Recognizing a Helical Surface on an Archaeal MOSC Domain Protein

A surface that places hydrocarbon next to charge asks a binder to shield nonpolar groups from water while leaving polar groups with solvent or suitable partners. One such site, on a MOSC domain-containing protein from Archaea, sets leucines, alanines and a proline-bearing loop beside a glutamine, a lysine and three arginines. The binder here is a helical miniprotein of 70 residues.

Target sequence: MTETDDLIEGQILLLTAAKASVPPERLPDLVDRAQTLLAPRRERYRREFERAYTDADREMFLVNWGHWDDLGEELELTERETAAVRRAHEEQVRRIGRRQDREGEFETAFEIREPVLIGR

Starting binder sequence: SMTREERREMLLRAIASDQTSIRLVKEELAGVEQAIANGEDVEDKLVQKGEHEDVLAMLHGNIARAKAAL

Folding the sequences together gives this model.
Amino acid sequence: MTETDDLIEGQILLLTAAKASVPPERLPDLVDRAQTLLAPRRERYRREFERAYTDADREMFLVNWGHWDDLGEELELTERETAAVRRAHEEQVRRIGRRQDREGEFETAFEIREPVLIGR
Amino acid sequence: SMTREERREMLLRAIASDQTSIRLVKEELAGVEQAIANGEDVEDKLVQKGEHEDVLAMLHGNIARAKAAL
């Protein structure tokens, strides 16, 4: 099972929580709750969405806009909490893109879709 | 509607939360700066440094506005 730090770097969680006015200890918990929901759906995501990145710890899927709003409703999160989790996924993917020389590719993808990271 | 005392308590909690975030972000920034000094992934770490500095500036501004609203 992928730990939160293996999925999304703690530095990203800290900065994202600060920007969203979410307590810094809260956002890692919300990310974990989202993974509990997402992990059983991994095979469905592989079939239904484009997988744009994978490594030993995680897979990234490009989903339609509004998908995070639906996940937030399922998790009973506020709109602010949902946005914070979505941003944490996006910022981690942007950092991966910078490190993999794929930043422009991911920036273009995010113009019309949202990223979802699911731990392996 | 929110009372004056409830608004004040909300603002004080927001200030305290932002002060905690500033402390934590500064600790992370020190590590980023050390990595730069060590020559470790400097281009990536310079981007990270800017990200931390931007968040610190935002938090200081948020605190100043919240204090002014007390």
């Amino acid at each position: 099972m992928t730990e939160t730090d293996d999925l999304i770097e703690g530095q990203i969680l800290l900065l994202t929580a600060a920007k969203a006015s979410v307590p810094p200890e809260r956002l890692p918990d919300l990310v974990d709750r989202a993974q509990t929901l997402l992990a059983p759906r991994r095979e469905r995501y592989r079939r239904e969405f484009e997988r744009a990145y994978t490594d030993a710890d995680r897979e990234m899927f490009l989903v339609n806009w509004g998908h995070w709003d639906d996940l937030g409703e399922e998790l009973e999160l506020t709109e602010r909490e949902t946005a914070a989790v979505r941003r944490a996924h996006e910022e981690q993917v942007r950092r991966i893109g910078r490190r993999q020389d794929r930043e422009g590719e991911f920036e273009t993808a995010f113009e019309i879709r949202e990223p979802v990271l699911i731990g392996r | 509607s929110m009372t004056r005392e409830e608004r004040r308590e909300m603002l004080l909690r927001a200030i305290a939360s932002d002060q905690t975030s500033i402390r934590l972000v500064k600790e992370e920034l020190a590590g980023v700066e050390q990595a730069i000094a060590n020559g470790e992934d400097v281009e990536d770490k310079l981007v990270q440094k800017g990200e931390h500095e931007d968040v610190l500036a935002m938090l200081h501004g948020n605190i100043a506005r919240a204090k002014a609203a007390l």

Every structure and every effect on binding described here comes from computation, and none from measurement.

In the starting model, the binder's first helix rests L24 and V25 against the target's L14, with P24 and L15 on either side. The second helix lays H52, V55, M58 and L59 along the target's Q11, L15, A18 and K19, and presents D44, V47, Q48 and E51 to its R95, R98 and R99. All mutations are in the binder, and each variant is made from and compared with the current lead, initially the starting design.

L24F gives a predicted loss. On the first helix, phenylalanine touches the same target residues as leucine, L14 and P24. The contacts do not explain the loss, though a rigid ring may fit this space less well than a branched chain.

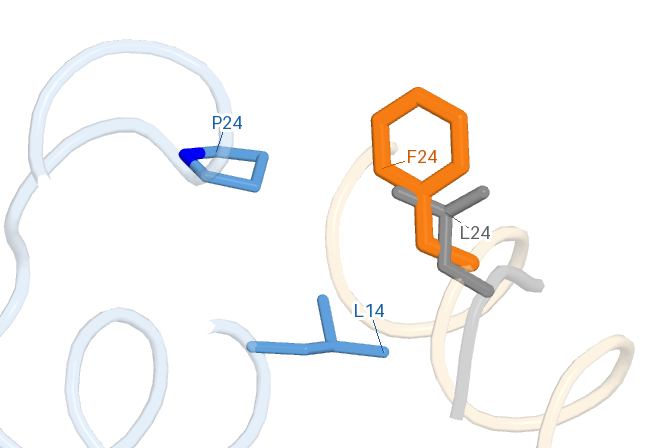
L24F beside target L14 and P24, with the old side chain gray, the new one orange and target residues blue. The close-ups each come from a single predicted structure, whose polar contacts are dashed; some don't hold up in repeat predictions, and the text doesn't count them.

Combining L24F with V25L is predicted to destabilize the complex greatly. Binder L25 keeps valine's contacts with target L14 and L15, but F24 now touches only L14. Since the pair fares worse than L24F alone, enlarging both neighbors may crowd this face of the helix.

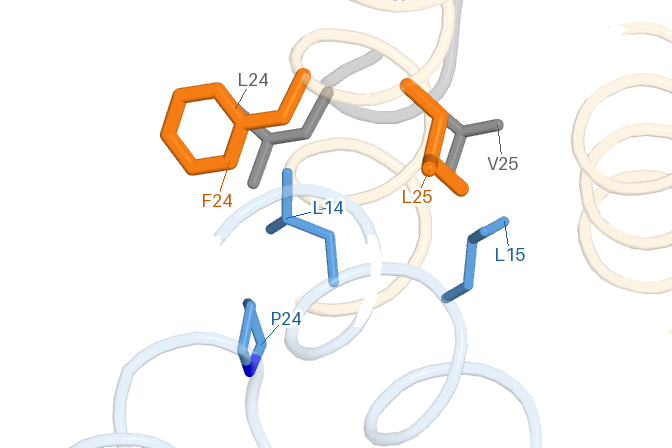
L24F and V25L with target L14, L15 and P24.

With Q48N, the result is a predicted loss. On the second helix, glutamine hydrogen-bonds to target Q11 and lies against R95, whereas asparagine only hydrogen-bonds to R95. One methylene shorter, it probably cannot span the gap between these two target helices.

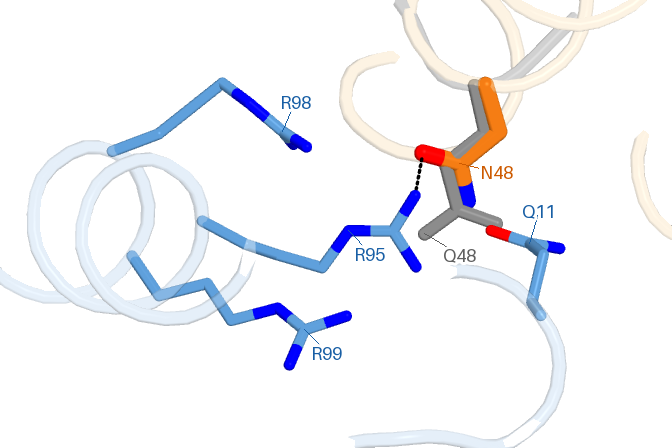
Q48N with target Q11, R95, R98 and R99.

Q34K leaves predicted binding essentially unchanged. Neither side chain at this first-helix position makes lasting contact with the target, so the added charge presumably stays in solvent.

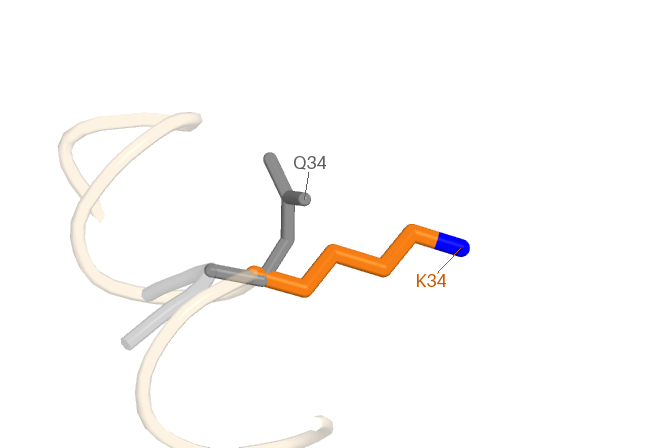
Q34K, with no target residue near enough to draw.

L24I together with E28S is predicted to be about neutral. Isoleucine keeps target L14 but loses P24, and serine, like glutamate, only grazes Q11 and L14. Binder L59 also leaves target A18. These lost contacts seem dispensable here, although the two mutations could offset each other.

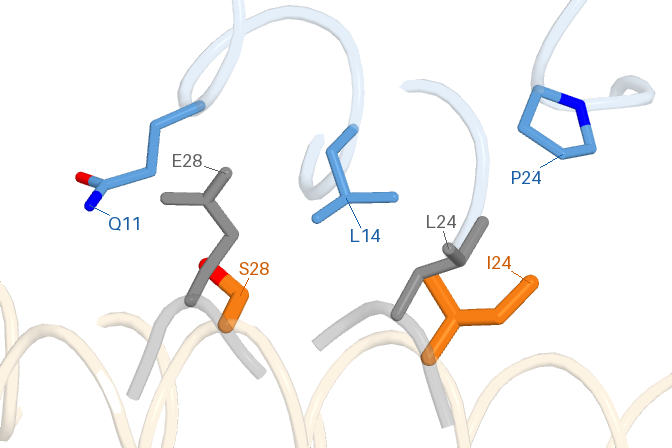
L24I and E28S with target Q11, L14 and P24.

E28L brings a large predicted loss. Leucine settles against target Q11 and L14, which glutamate only brushed, so the added contact alone gives no reason for the result. Serine was tolerated in the preceding pair, which argues against a need for charge. Hydrocarbon bulk may instead sit poorly beside the amide of Q11.

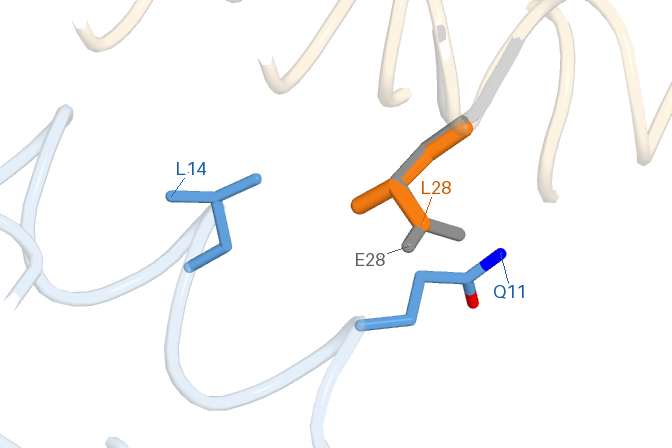
E28L with target Q11 and L14.

For Q48E, no appreciable change is predicted. Glutamate preserves the hydrogen bond to target Q11 and the packing against R95, while adding salt bridges to R95 and R99. The cost of stripping water from the charges may cancel their attraction. Together with Q48N, this suggests that reach matters more than charge.

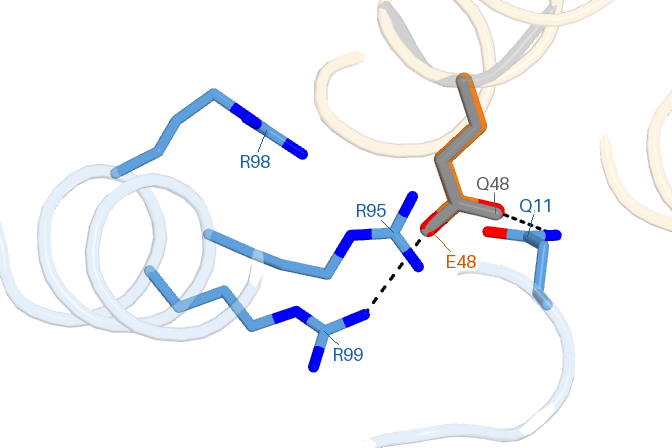
Q48E with target Q11, R95, R98 and R99.

The pair M58F and L59H is predicted to destabilize the complex severely. In the current lead, these second-helix residues touch target K19 and A18, respectively. The variant has no reliably modelled binding geometry, so its contacts are unknown. Two rings may be hard to accommodate here, but neither can be singled out.

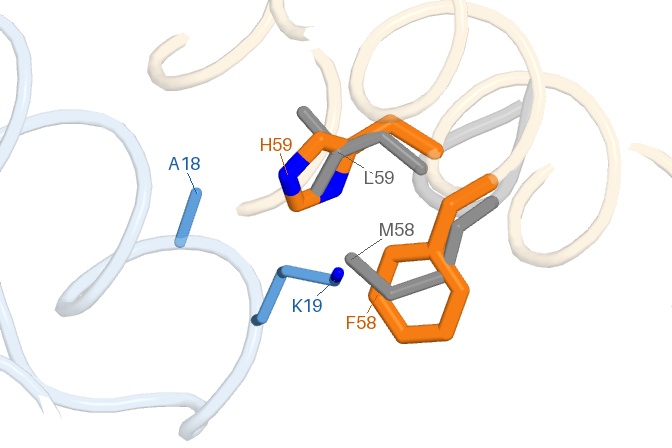
M58F and L59H with target A18 and K19.

A large predicted loss follows L24E with V55I. Binder L24 had covered target L14 and P24, and V55 had covered L15 and K19, but the variant cannot be placed with confidence. A carboxylate against hydrocarbon is a plausible cost, as is extra bulk at position 55, and their effects cannot be separated.

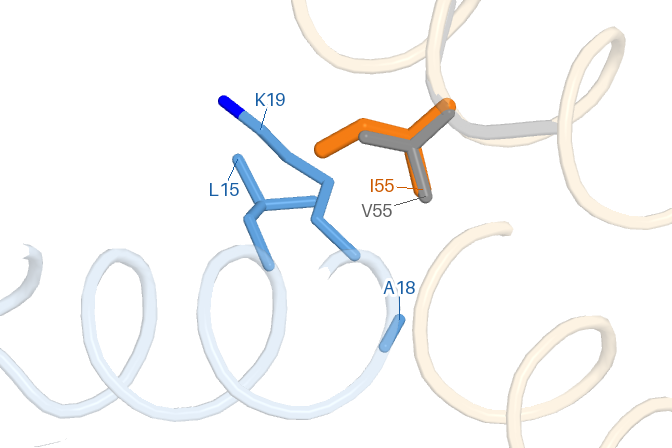
V55I with target L15, A18 and K19, the variant overlaid on the earlier design's pose.

S17Q produces a predicted gain. Serine on the first helix has no persistent target contact, while the longer glutamine reaches P23 in the target's loop. Its methylenes can lie against a proline ring with the amide still in water, which may explain the benefit. This variant becomes the current lead.

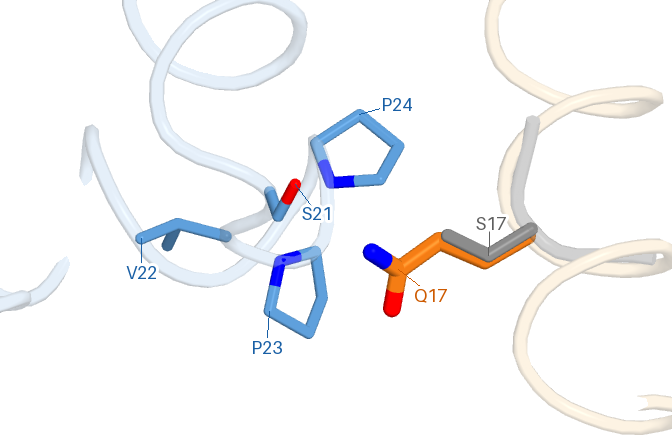
S17Q with target S21, V22, P23 and P24.

E51A is predicted to destabilize the complex. Glutamate on the second helix forms a salt bridge with target R95, although it also lies near the like-charged E91. Alanine gives up both and only skims L15. The bridge apparently outweighs the repulsion.

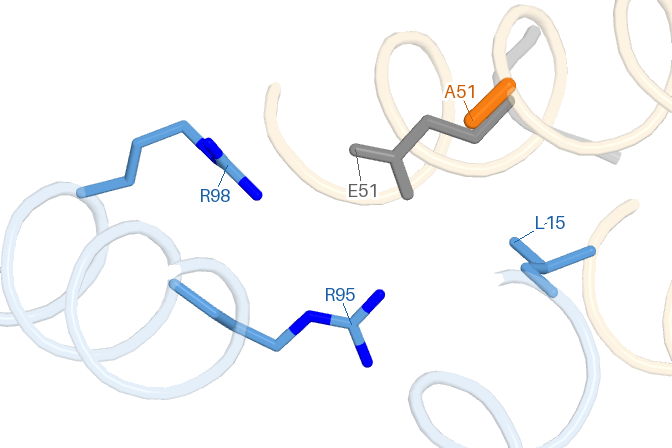
E51A with target L15, R95 and R98.

M58I has little predicted effect. Methionine lies against target K19, which isoleucine scarcely reaches, suggesting that this contact contributes little.

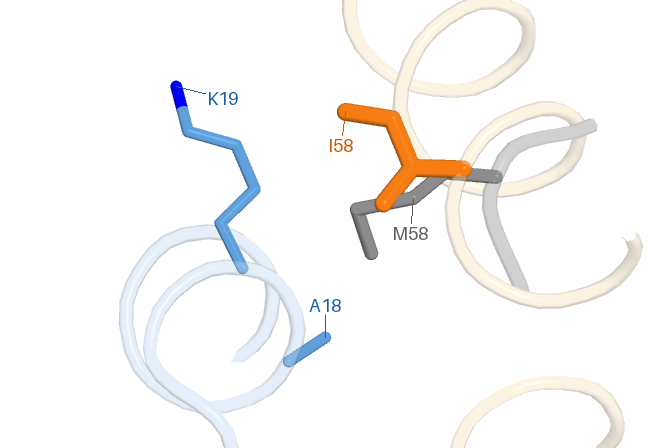
M58I with target A18 and K19.

Q17D paired with H52L yields neither a clear predicted gain nor a loss. Aspartate still touches target P23 but brings negative charge near target E25. Leucine retains histidine's contacts with Q11 and L15. Elsewhere, binder T20 gains target P24 and binder M58 gains A18, while binder V25 loses L15. Repulsion could be masking a benefit from leucine, or both mutations could be neutral.

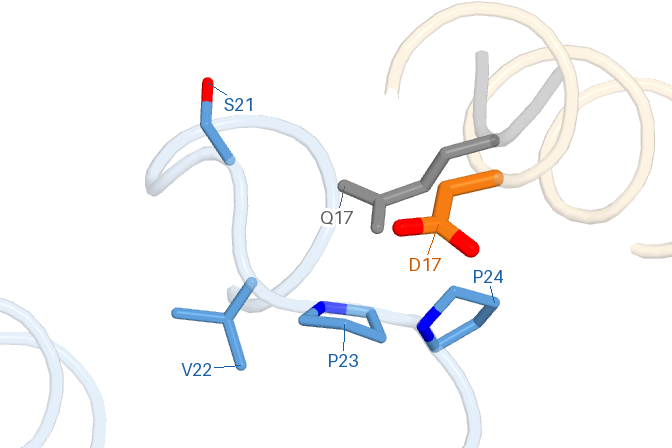
Q17D with target S21, V22, P23 and P24.

D44E with Q48Y results in a predicted loss. Aspartate on the second helix bridges target R98 and R99, but glutamate holds only R99. Tyrosine stays against R95 while giving up all of glutamine's contact with Q11, and binder V47 loses R98. The missing Q11 hydrogen bond recalls Q48N, though either mutation could contribute.

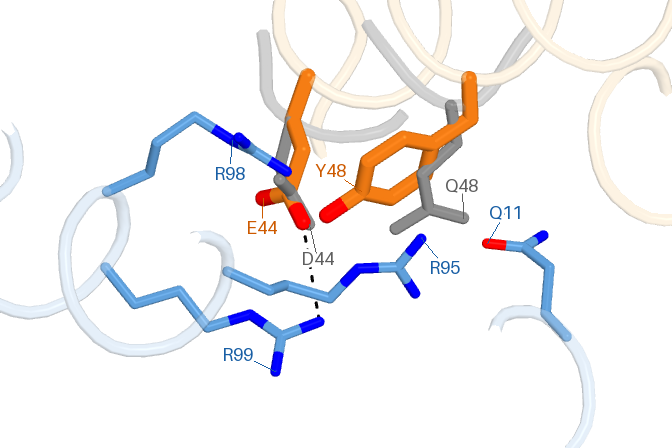
D44E and Q48Y with target Q11, R95, R98 and R99.

S21F combined with H52L is predicted to stabilize the complex. The binder's serine on the first helix only grazes target A18 and P24, whereas phenylalanine covers L14, A17, A18 and P24. L52 again keeps Q11 and L15, while binder V25 loses L15 and binder L59 loses A18. Burial of the ring in a nonpolar patch is an attractive explanation, but neither mutation is tested alone. Both join Q17 in the current lead.

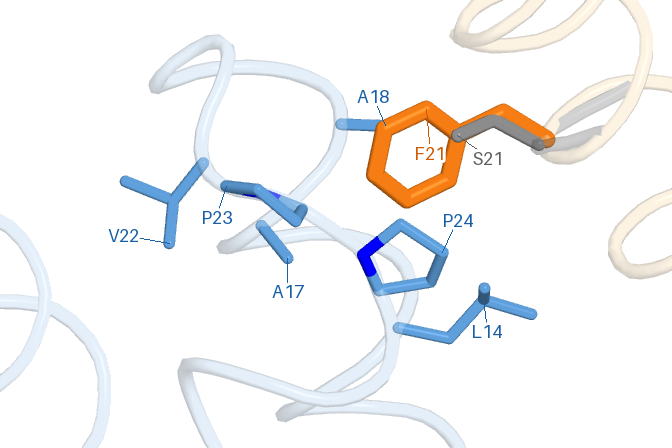
S21F with target L14, A17, A18, V22, P23 and P24.

After D44S, predicted binding is much the same. Serine forfeits the salt bridges to target R98 and R99 and finds no stable replacement. Water may serve these arginines about as well as aspartate does, so ion pairs in a model need not be equally valuable.

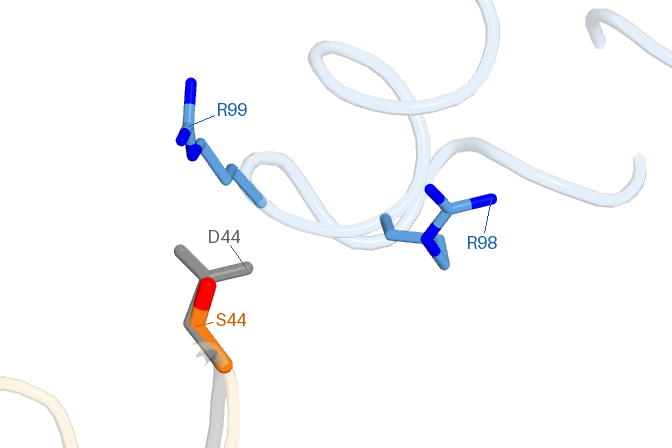
D44S with target R98 and R99.

F21Y and L52R together cause a large predicted loss. Tyrosine retains the ring's four partners and adds a hydrogen bond to the backbone of target V22. Arginine keeps L15, loses Q11 and places positive charge near target R95. Binder Q17 loses target P23, binder L24 loses P24, and binder E28 trades a hydrogen bond to Q11 for contact with L14. Repulsion is a likely contributor, but the added hydroxyl may also shift the first helix.

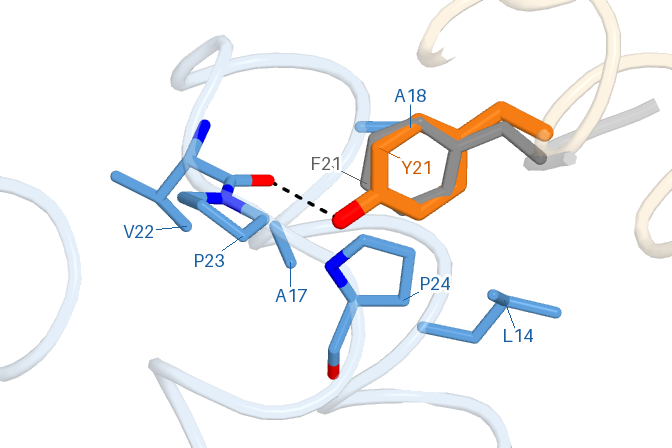
F21Y with target L14, A17, A18, V22, P23 and P24.

V32L makes no meaningful predicted difference. Valine on the first helix only brushes target Q11, and leucine has no consistent contact, as suits a position at the margin of the site.

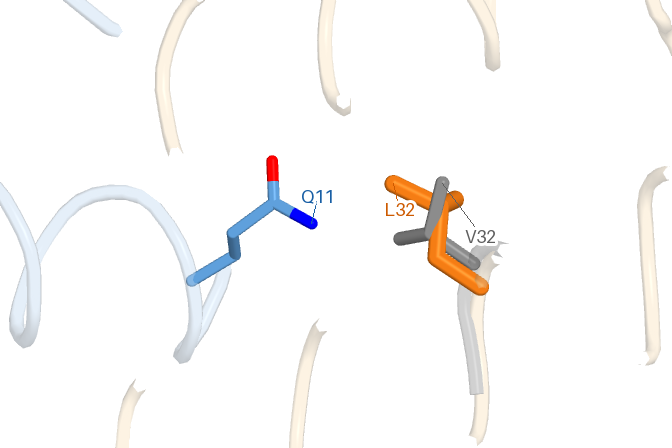
V32L with target Q11.

F21H with V25R is predicted to destabilize the complex strongly. The binder adopts a different pose, in which H21 meets the target's E48 and F49 instead of L14, A17, A18 and P24. Arginine loses valine's contact with L14 and gains no regular partner. Making both positions polar probably removes the nonpolar face that holds the helix in place.

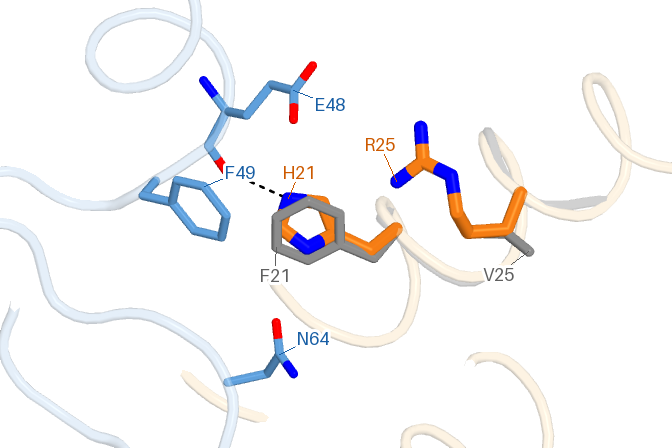
F21H and V25R with target E48, F49 and N64, the old binder overlaid on the new pose.

The best design overall carries S17Q, S21F and H52L. It shows a large predicted gain over the starting binder, and its interface is modelled with confidence.

Final binder sequence: SMTREERREMLLRAIAQDQTFIRLVKEELAGVEQAIANGEDVEDKLVQKGELEDVLAMLHGNIARAKAAL

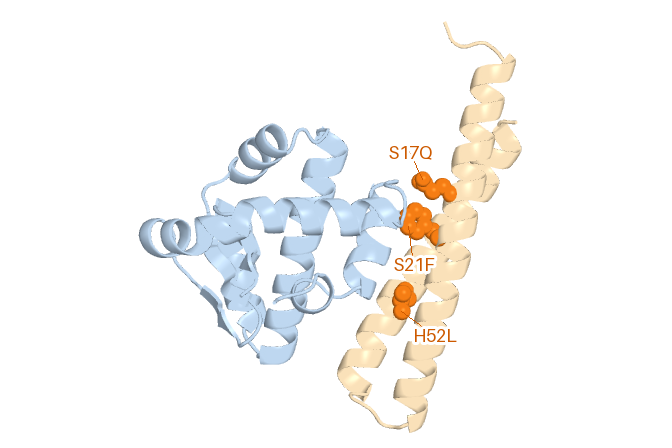
The final complex, with the target pale blue, the binder pale orange and side chains that differ from the start as orange spheres.

The predictions favor a closely fitted nonpolar face over the target's L14, L15, A17, A18 and P24. The binder supplies it with phenylalanine at 21, an aliphatic residue of leucine's size at 24, valines at 25 and 55, and leucine at 52, although the evidence for 21, 25, 52 and 55 comes from paired mutations. Around this face, they favor glutamine at 17 to reach target P23, glutamine or glutamate at 48 to link Q11 with R95, and glutamate at 51 to pair with R95. Binder positions 32, 34, 44 and 58 tolerate the single substitutions tried.

The predictions disfavor phenylalanine at 24, leucine at 28, and shortened side chains at 48 or 51. Paired mutations also caution against charge at 24, 25 or 52, added bulk at 25, and rings at both 58 and 59. On this surface, modelled binding appears to depend more on the fit and reach of each side chain than on simply adding contacts or salt bridges.